Substitutions in a minibinder against a pyridoxamine 5'-phosphate oxidase family protein

The target is a pyridoxamine 5'-phosphate oxidase family protein from Thermomonosporaceae.

Target sequence: MADDMTGAESGGASERESGGGAPVPEALDEAECLRLISPGGIGRLAYLGRYGPTILPVNYRLHEGTIVFRTAHDSPTDEDLRTGIADADYKVAFEIDELRPETREAWSVLIQGSVRHVESEDERASVRESGVEPWAGGARELYLRIQPTRITGRRIGGKPPAAADR

Starting binder sequence: EDEDEDEDEEDDPYFSVDYGYNLLLIKLKILQEKGKISERLLRKAKRLIRRAAKEPDDMSAEDEARLRRRLRRLHRRLERLDR

This is the structural model for those sequences.
């Protein structure tokens, strides 16, 4: 039984308790991964560029089953993610996580997929209305969209703090 | 071309379609910038890359293995051009 995130400090944990100690990581199915990342926020784009592996934090939203985010025009990321080949999108990874220190719960989601630039104004308008915020002030930024091909995740649950006893 | 038969063409489980695909994209961009790739080879490489961009569920396991070997062979060719 996967007990989801708890902001509550009630007693009684529900996941895989086997006699105390640190909780064991639990694999998440795709539906739970999508639920956890659905609020949006900060994620980490990972790709192999000309200068080696690169990780870049970005503000993202989940939009129509895809990850949308912004990058600066003419940035190294913009350049690295353009293939110059029609219908051949660059493959990337995207990671989202959250740590809740109060409940000792953490989860992480890894998305593997293909990234493309959003080109049409209709699609840009749709993506903009998803709530993706400008990261650094917004002039001449580009929207990028990751189509997932594989979604995996893990969750570590712990016992809530015993606030009620005190 | 004759070197293709002397190379290790056996399946390499660590040279996946996805790994080979991205590696070729990076290498092609670099070779184009350096002027080290002929137009003929560039067109051949782009055709193979477009084929690889399709989702694997469009391919049998046998077809995927053949694609993986073609990608690896092309990658070795491009590595030699860059050296």
């Amino acid at each position: 039984m996967a007990d989801d995130m708890t902001g509550a400090e009630s007693g009684g944990a529900s996941e895989r308790e086997s006699g105390g100690g640190a909780p064991v990581p639990e694999a998440l199915d795709e539906a739970e991964c999508l639920r956890l990342i659905s609020p949006g926020g900060i994620g980490r784009l990972a790709y192999l560029g000309r200068y080696g592996p690169t990780i870049l934090p970005v503000n993202y939203r989940l939009h129509e089953g895809t990850i949308v985010f912004r990058t600066a025009h003419d940035s190294p990321t913009d350049e690295d993610l353009r293939t110059g080949i029609a219908d051949a999108d660059y493959k990337v990874a995207f990671e989202i996580d959250e740590l809740r220190p109060e409940t000792r719960e953490a989860w992480s989601v890894l998305i593997q997929g293909s990234v493309r630039h959003v080109e049409s104004e209709d699609e840009r308008a749709s993506v903009r209305e998803s709530g993706v915020e400008p990261w650094a002030g917004g002039a001449r930024e580009l929207y990028l969209r990751i189509q997932p091909t594989r979604i995996t995740g893990r969750r570590i649950g712990g016992k809530p703090p015993a606030a009620a006893d005190r | 071309e004759d070197e293709d038969e002397d190379e290790d063409e056996e399946d390499d489980p660590y040279f996946s379609v996805d790994y080979g695909y991205n590696l070729l994209l990076i290498k092609l961009k670099i070779l184009q910038e350096k002027g080290k790739i002929s137009e003929r080879l560039l067109r051949k490489a782009k055709r193979l890359i477009r084929r690889a961009a399709k989702e694997p569920d469009d391919m049998s396991a046998e077809d995927e293995a053949r694609l993986r070997r073609r990608l690896r062979r092309l990658h070795r060719r491009l590595e030699r051009l860059d050296r």

All structures and binding effects here are computed predictions, and none was measured in an experiment.

The starting binder is the first template, meaning the best design so far, and its first variant carries D18E, Y21S and E55Q. On binder helix 1, D18 forms a salt bridge with target K91, while Y21 lies against target A88, D89 and K91 and hydrogen bonds to the D89 backbone. Binder loop residue E55 grazes target T149. The modelled interface deteriorates sharply, leaving no reliable pose. Losing the aromatic ring is a plausible cause, though the three changes cannot be separated.

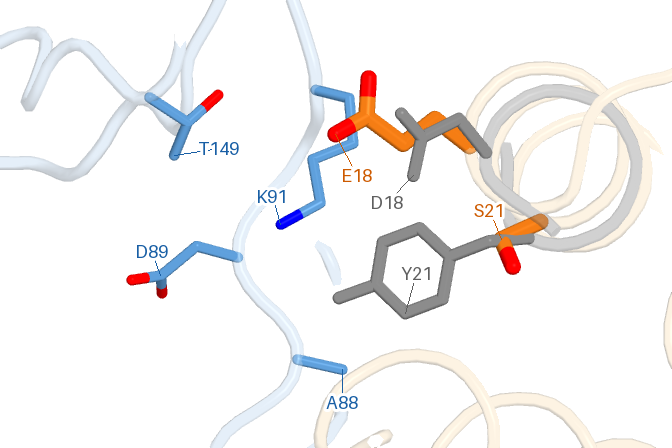
Y21S and D18E near target A88, D89 and K91, with old side chains gray, new ones orange and target residues blue. These views use one predicted model apiece and draw its polar contacts as dashes; some don't hold up in repeat predictions, and the text doesn't count them.

Next come L25F, R50N and A53K. L25, on helix 1, rests against target T83 and Y90, while binder R50 and A53, on helix 2, touch target I85 and A88 respectively. Predicted affinity is much lower, and the binder cannot be placed with confidence. Phenylalanine and lysine both add bulk against the target's 82–90 loop, so crowding may contribute.

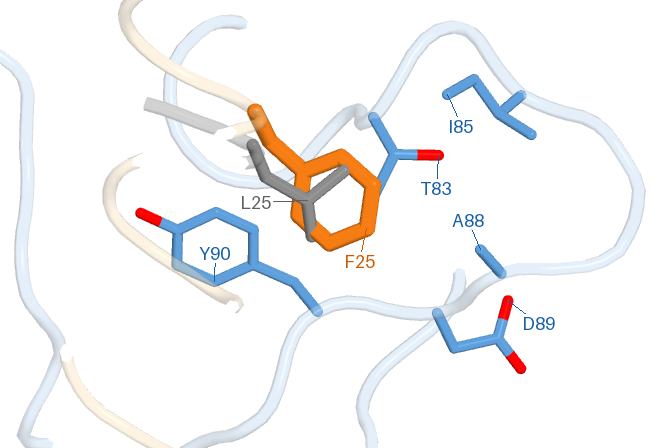
L25F with target T83, I85 and Y90.

Y21E on its own replaces the tyrosine that covers target A88, D89 and K91. It is predicted to diminish binding severely, and no dependable pose emerges. Glutamate probably cannot supply the ring's broad contact surface, and it brings a negative charge toward target D89.

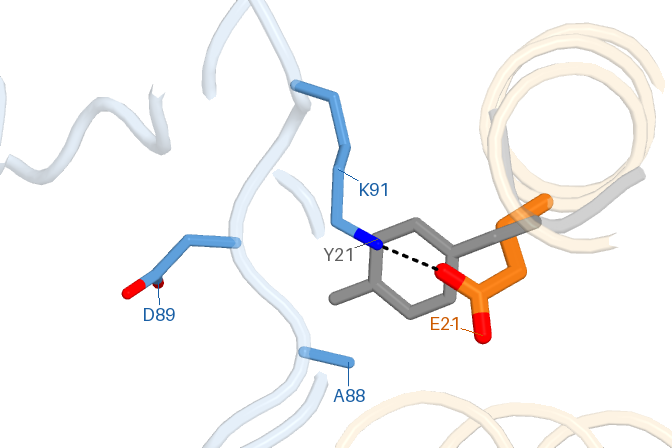
Y21E with target A88, D89 and K91.

A53H enlarges the helix 2 alanine that meets target A88. The modelled interface deteriorates. Histidine still touches A88 and also reaches target D89, so more contact is no guarantee of a better fit. The space likely suits a small side chain.

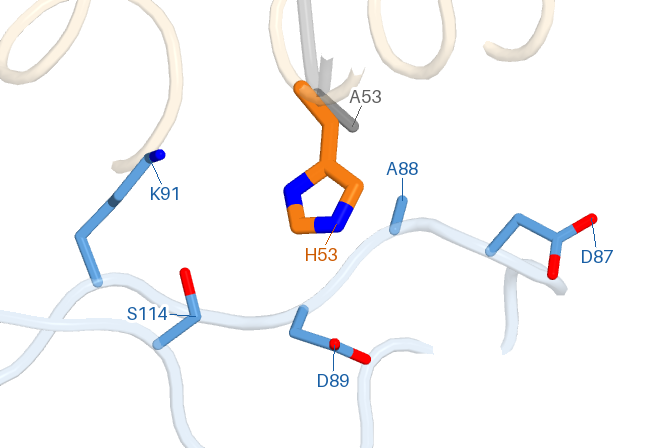
A53H beside target A88 and D89.

K29L changes a helix 1 lysine that hydrogen bonds to the backbone of target E79, D80 and R82. Predicted affinity is far lower, with no trustworthy placement of the binder. Lysine's amine can engage backbone carbonyls where a target helix gives way to a loop, and leucine presumably leaves them without a partner.

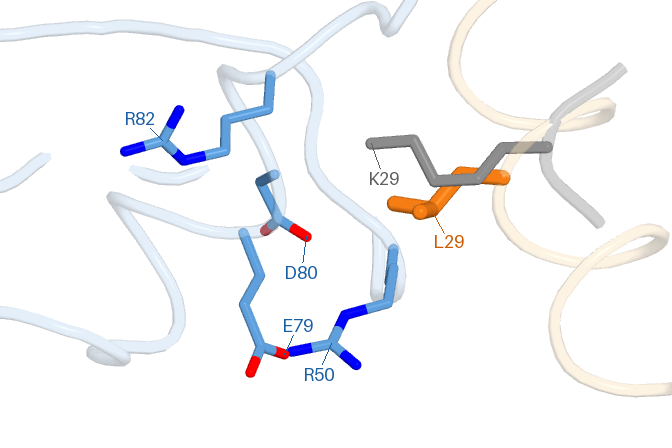
K29L with target E79, D80 and R82.

Another variant combines N22D, L25V and R50E. N22, on helix 1, contacts target K91 and hydrogen bonds to its backbone, L25 sits against target T83 and Y90, and binder R50 touches target I85. The set is predicted to diminish binding, and its pose is uncertain. Aspartate lacks asparagine's hydrogen bond donor, valine reaches less far than leucine, and the added negative charge faces an acidic region. Any of these might matter.

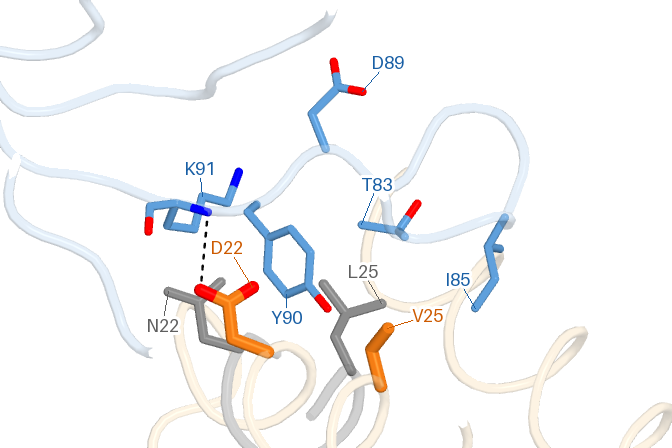
L25V and N22D with target T83, Y90 and K91.

E55L alters the binder loop residue that only brushes target T149. Predicted affinity is essentially unchanged. Leucine makes no lasting target contact, although neighbouring binder K54 now touches target D87. Position 55 seems peripheral, and the template keeps its glutamate.

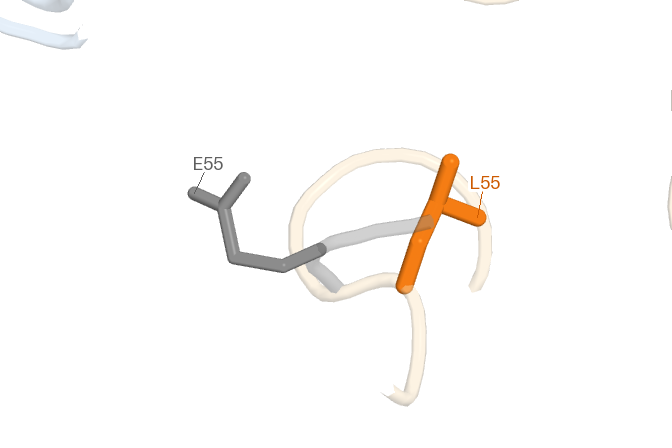
E55L, with the old binder laid onto the new pose and no target residue close enough to draw.

N22Q, L25E and K29Q all fall on helix 1, where N22 bonds to the target K91 backbone, L25 meets target T83 and Y90, and K29 bonds to the backbone of target E79, D80 and R82. The modelled interface deteriorates badly, and no convincing pose remains. Putting a charge into a nonpolar contact and removing the lysine's amine are both plausible costs.

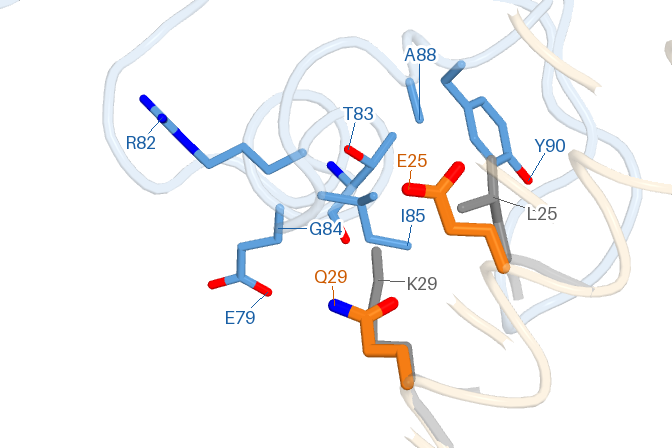
K29Q and L25E, with the variant laid onto the earlier design's pose, near target E79, R82, T83 and Y90.

L25I reshapes the side chain against target T83 and Y90 without changing its size. The modelled interface improves, and this variant becomes the template. Isoleucine keeps both contacts. Elsewhere, binder K46 gains a hydrogen bond to the target G84 backbone, while K29 loses its bond to target D80. Branching closer to the backbone may let the helices settle better against the target loop.

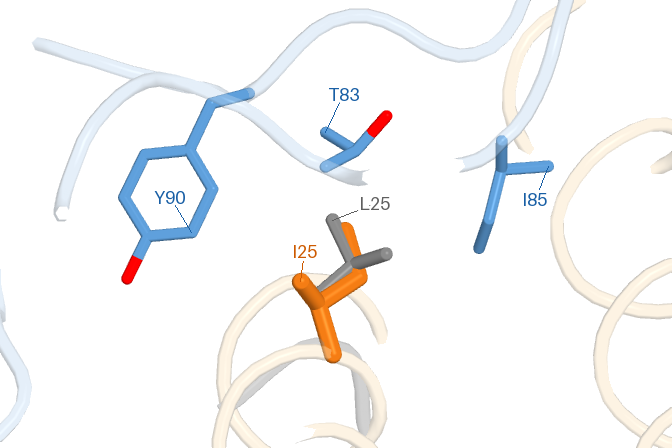
L25I with target T83, I85 and Y90.

A61P affects a helix 3 alanine with no persistent target contact. There is no appreciable change in predicted affinity, and the substitution is not kept. Proline also stays clear of the target. It often disrupts helices, but may be tolerated this near the start of one.

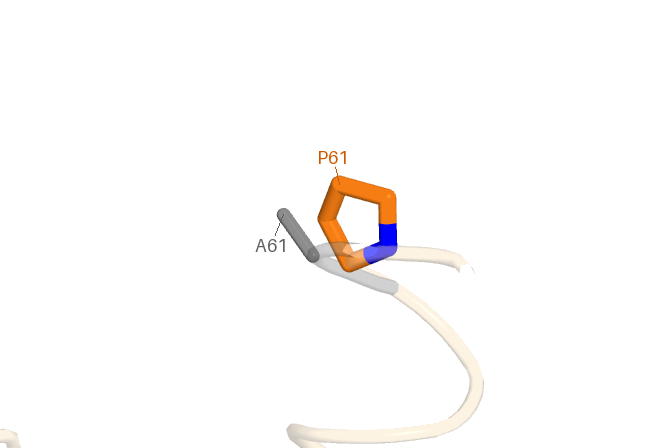
A61P, with no target residue near enough to draw.

N22S, I26K and E55D are tried together. In the current template, N22 contacts target Y90 and K91 and bonds to the K91 backbone, I26 on helix 1 lies against target L48 and Y90, and E55 forms a salt bridge with target K91. Predicted affinity is lower. Serine only skims K91 and aspartate loses the salt bridge, while lysine keeps the contacts of I26 and adds a hydrogen bond to the L48 backbone. The losses around K91 seem to outweigh that gain, although no change is isolated.

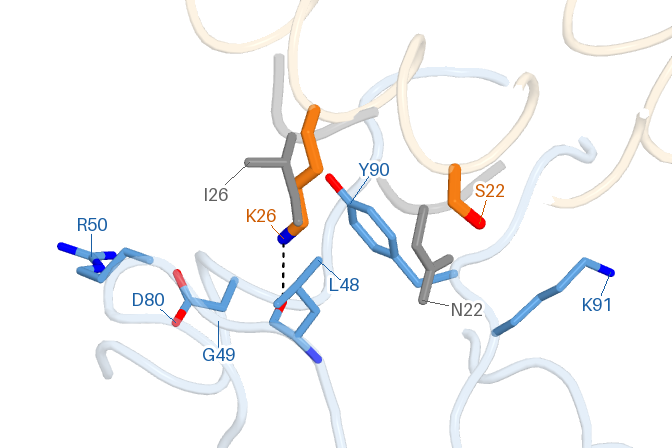
I26K and N22S with target L48, Y90 and K91.

Y21D, K46Y and E55Q make up another variant. Y21 bonds to the target D89 backbone and lies against D89 and K91. K46, on helix 2, bonds to the target G84 backbone and touches I85, and E55 pairs with target K91. Together they are predicted to diminish binding greatly, and the pose is unresolved. Given the result for Y21E, another acid at 21 could be enough to explain this.

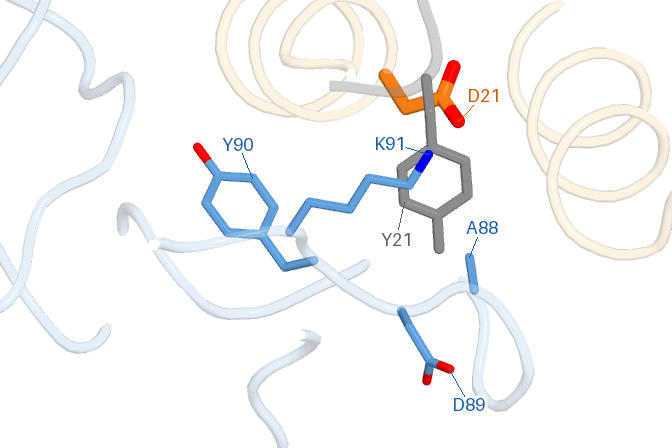
Y21D with target A88, D89, Y90 and K91.

The combination of I26M, K29L and A53S changes the isoleucine against target L48 and Y90, the lysine bonded to the backbone of target E79 and R82, and the alanine against target A88. The modelled interface deteriorates steeply, with no credible pose. K29L alone had a similar effect, so little can be inferred about the other two.

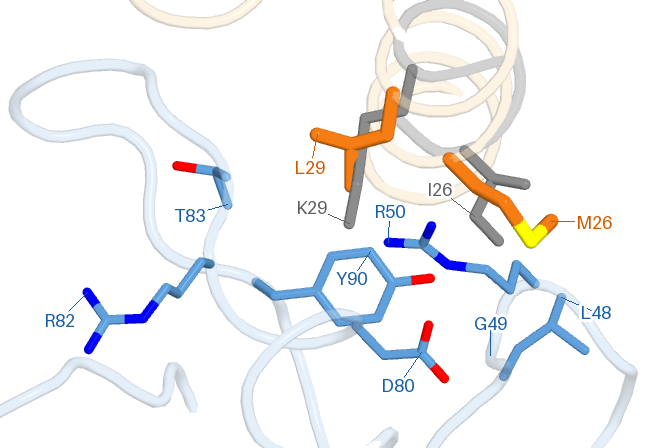
I26M and K29L with target L48, D80, R82 and Y90.

R50Q replaces the binder arginine that leans on target I85. Predicted affinity holds about level, so the template stays as it is. Glutamine keeps the I85 contact and adds a hydrogen bond to the target A86 backbone, and binder I26 now touches the target's own R50. The positive charge at binder position 50 appears dispensable.

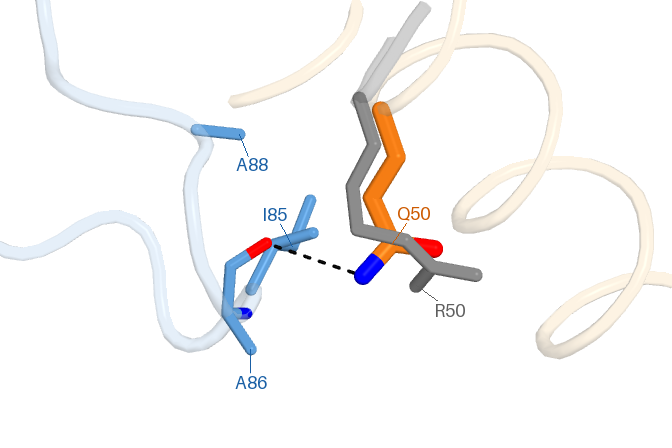
Binder R50Q with target I85, A86 and A88.

I26T, I30E and R72K arrive as a group. I26 contacts target L48 and Y90, I30 farther along helix 1 grazes target R50, and R72 on helix 3 makes no regular target contact. They are predicted to boost binding, and all three enter the template. Threonine hydrogen bonds to target Y90, while E30 and K72 have no stable target partner. Binder K29 gains contact with target T83, and binder E33 loses its salt bridge to target R50. The threonine hydroxyl is an attractive explanation, but I26T is not tested alone.

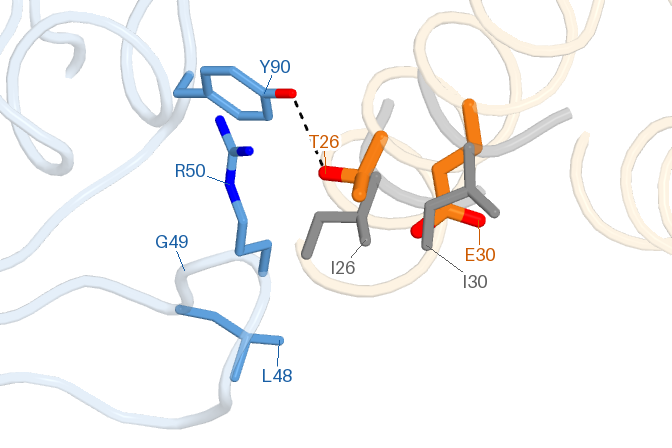
I26T and I30E with target L48, R50 and Y90.

R50Q returns alongside D57Y and L74M. Binder R50 touches target I85, whereas D57 in a loop and L74 on helix 3 have no consistent target contact. Predicted affinity is higher, and this variant takes over as the template. Glutamine again touches I85 and bonds to the target A86 backbone, Y57 just brushes target T149, and M74 stays off the interface. Since R50Q alone was neutral on the previous template, these contacts do not settle where the gain comes from.

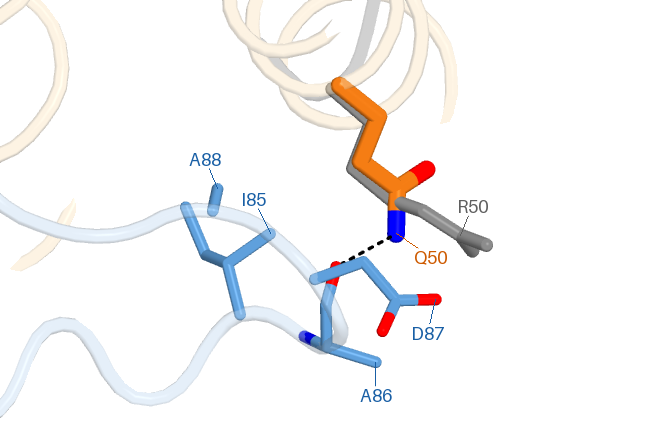
Binder R50Q with target I85, A86, D87 and A88.

F15Y, L42A and Y57D follow. Neither F15, in a binder loop, nor L42, on helix 2, holds a contact with the target, and Y57 lightly touches target T149. The modelled interface is about as good as before, and the template is retained. Y15 and A42 remain off the interface, D57 still grazes T149, and binder I25 loses a contact with target I85. This suggests that tyrosine is not essential at 57.

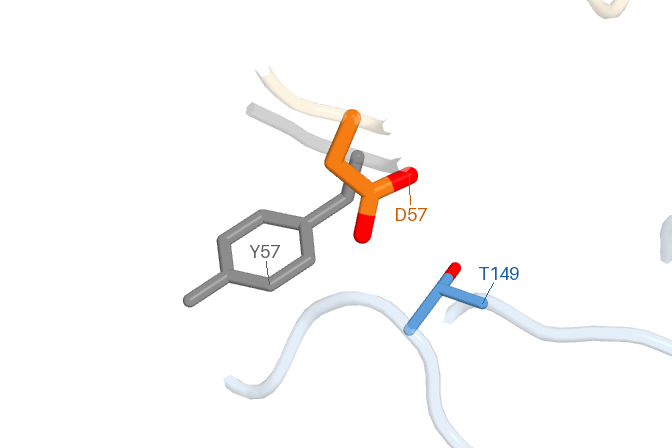
Y57D next to target T149.

I25F, K29N and I49K alter both contacting helices. I25 sits against target T83, I85 and Y90, K29 bonds to the target R82 backbone and touches T83, and I49 on helix 2 rests on target I85. Predicted affinity is drastically lower, and no pose can be trusted. A bulky ring, a shortened hydrogen bond donor and a charge against I85 could each be responsible.

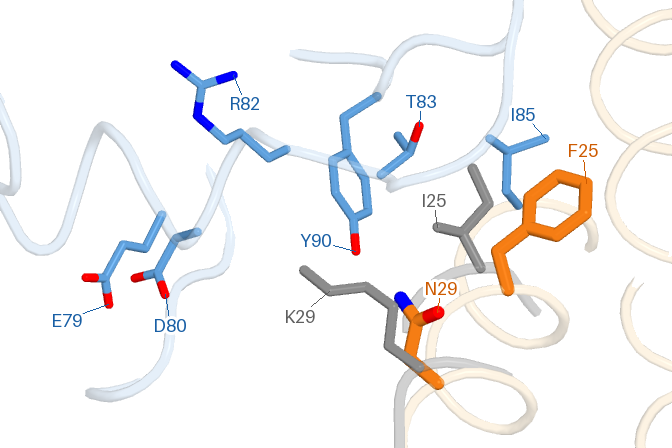
I25F and K29N, with the variant laid onto the earlier design's pose, near target R82, T83, I85 and Y90.

The best design overall carries L25I, I26T, I30E, R50Q, D57Y, R72K and L74M. Its predicted affinity is much higher than the starting binder's, and its interface is modelled with confidence.

Final binder sequence: EDEDEDEDEEDDPYFSVDYGYNLLITKLKELQEKGKISERLLRKAKRLIQRAAKEPYDMSAEDEARLRRRLKRMHRRLERLDR

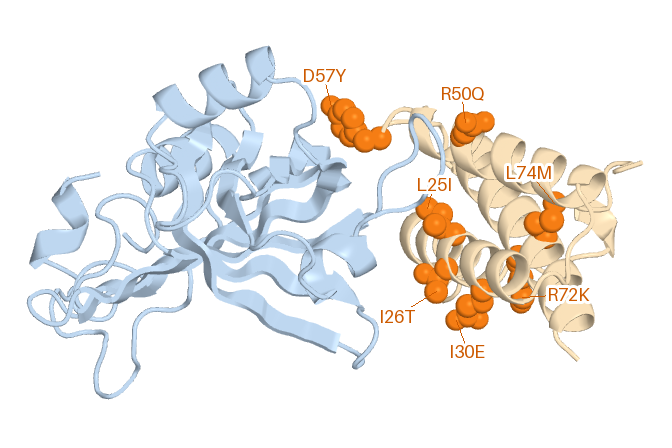
The final complex, with the target pale blue, the binder pale orange and side chains that differ from the start as orange spheres.

For this target, the predictions favor two helices holding the 82–90 loop and the adjoining strand residue K91. On binder helix 1, they favor tyrosine at 21 against target D89 and K91, and lysine at 29 to bond with the target backbone around R82. These have the clearest support, since replacing either alone is very costly in the models. Isoleucine at 25, against target T83, I85 and Y90, is the one improvement traced to a single substitution. Asparagine at 22, bonded to the target K91 backbone, aspartate at 18 beside K91, and threonine at 26, bonded to target Y90, complete this face, though they were changed only in combinations.

On helix 2, the favored arrangement surrounds target I85 with nonpolar I49 and the aliphatic parts of K46 and Q50, although arginine serves about as well at 50. A small alanine at 53 meets target A88. The predictions argue against acids at 21, leucine at 29 and bulk at 53, and less directly against aromatic or charged residues at 25. Peripheral positions such as 57 and 61 appear more forgiving.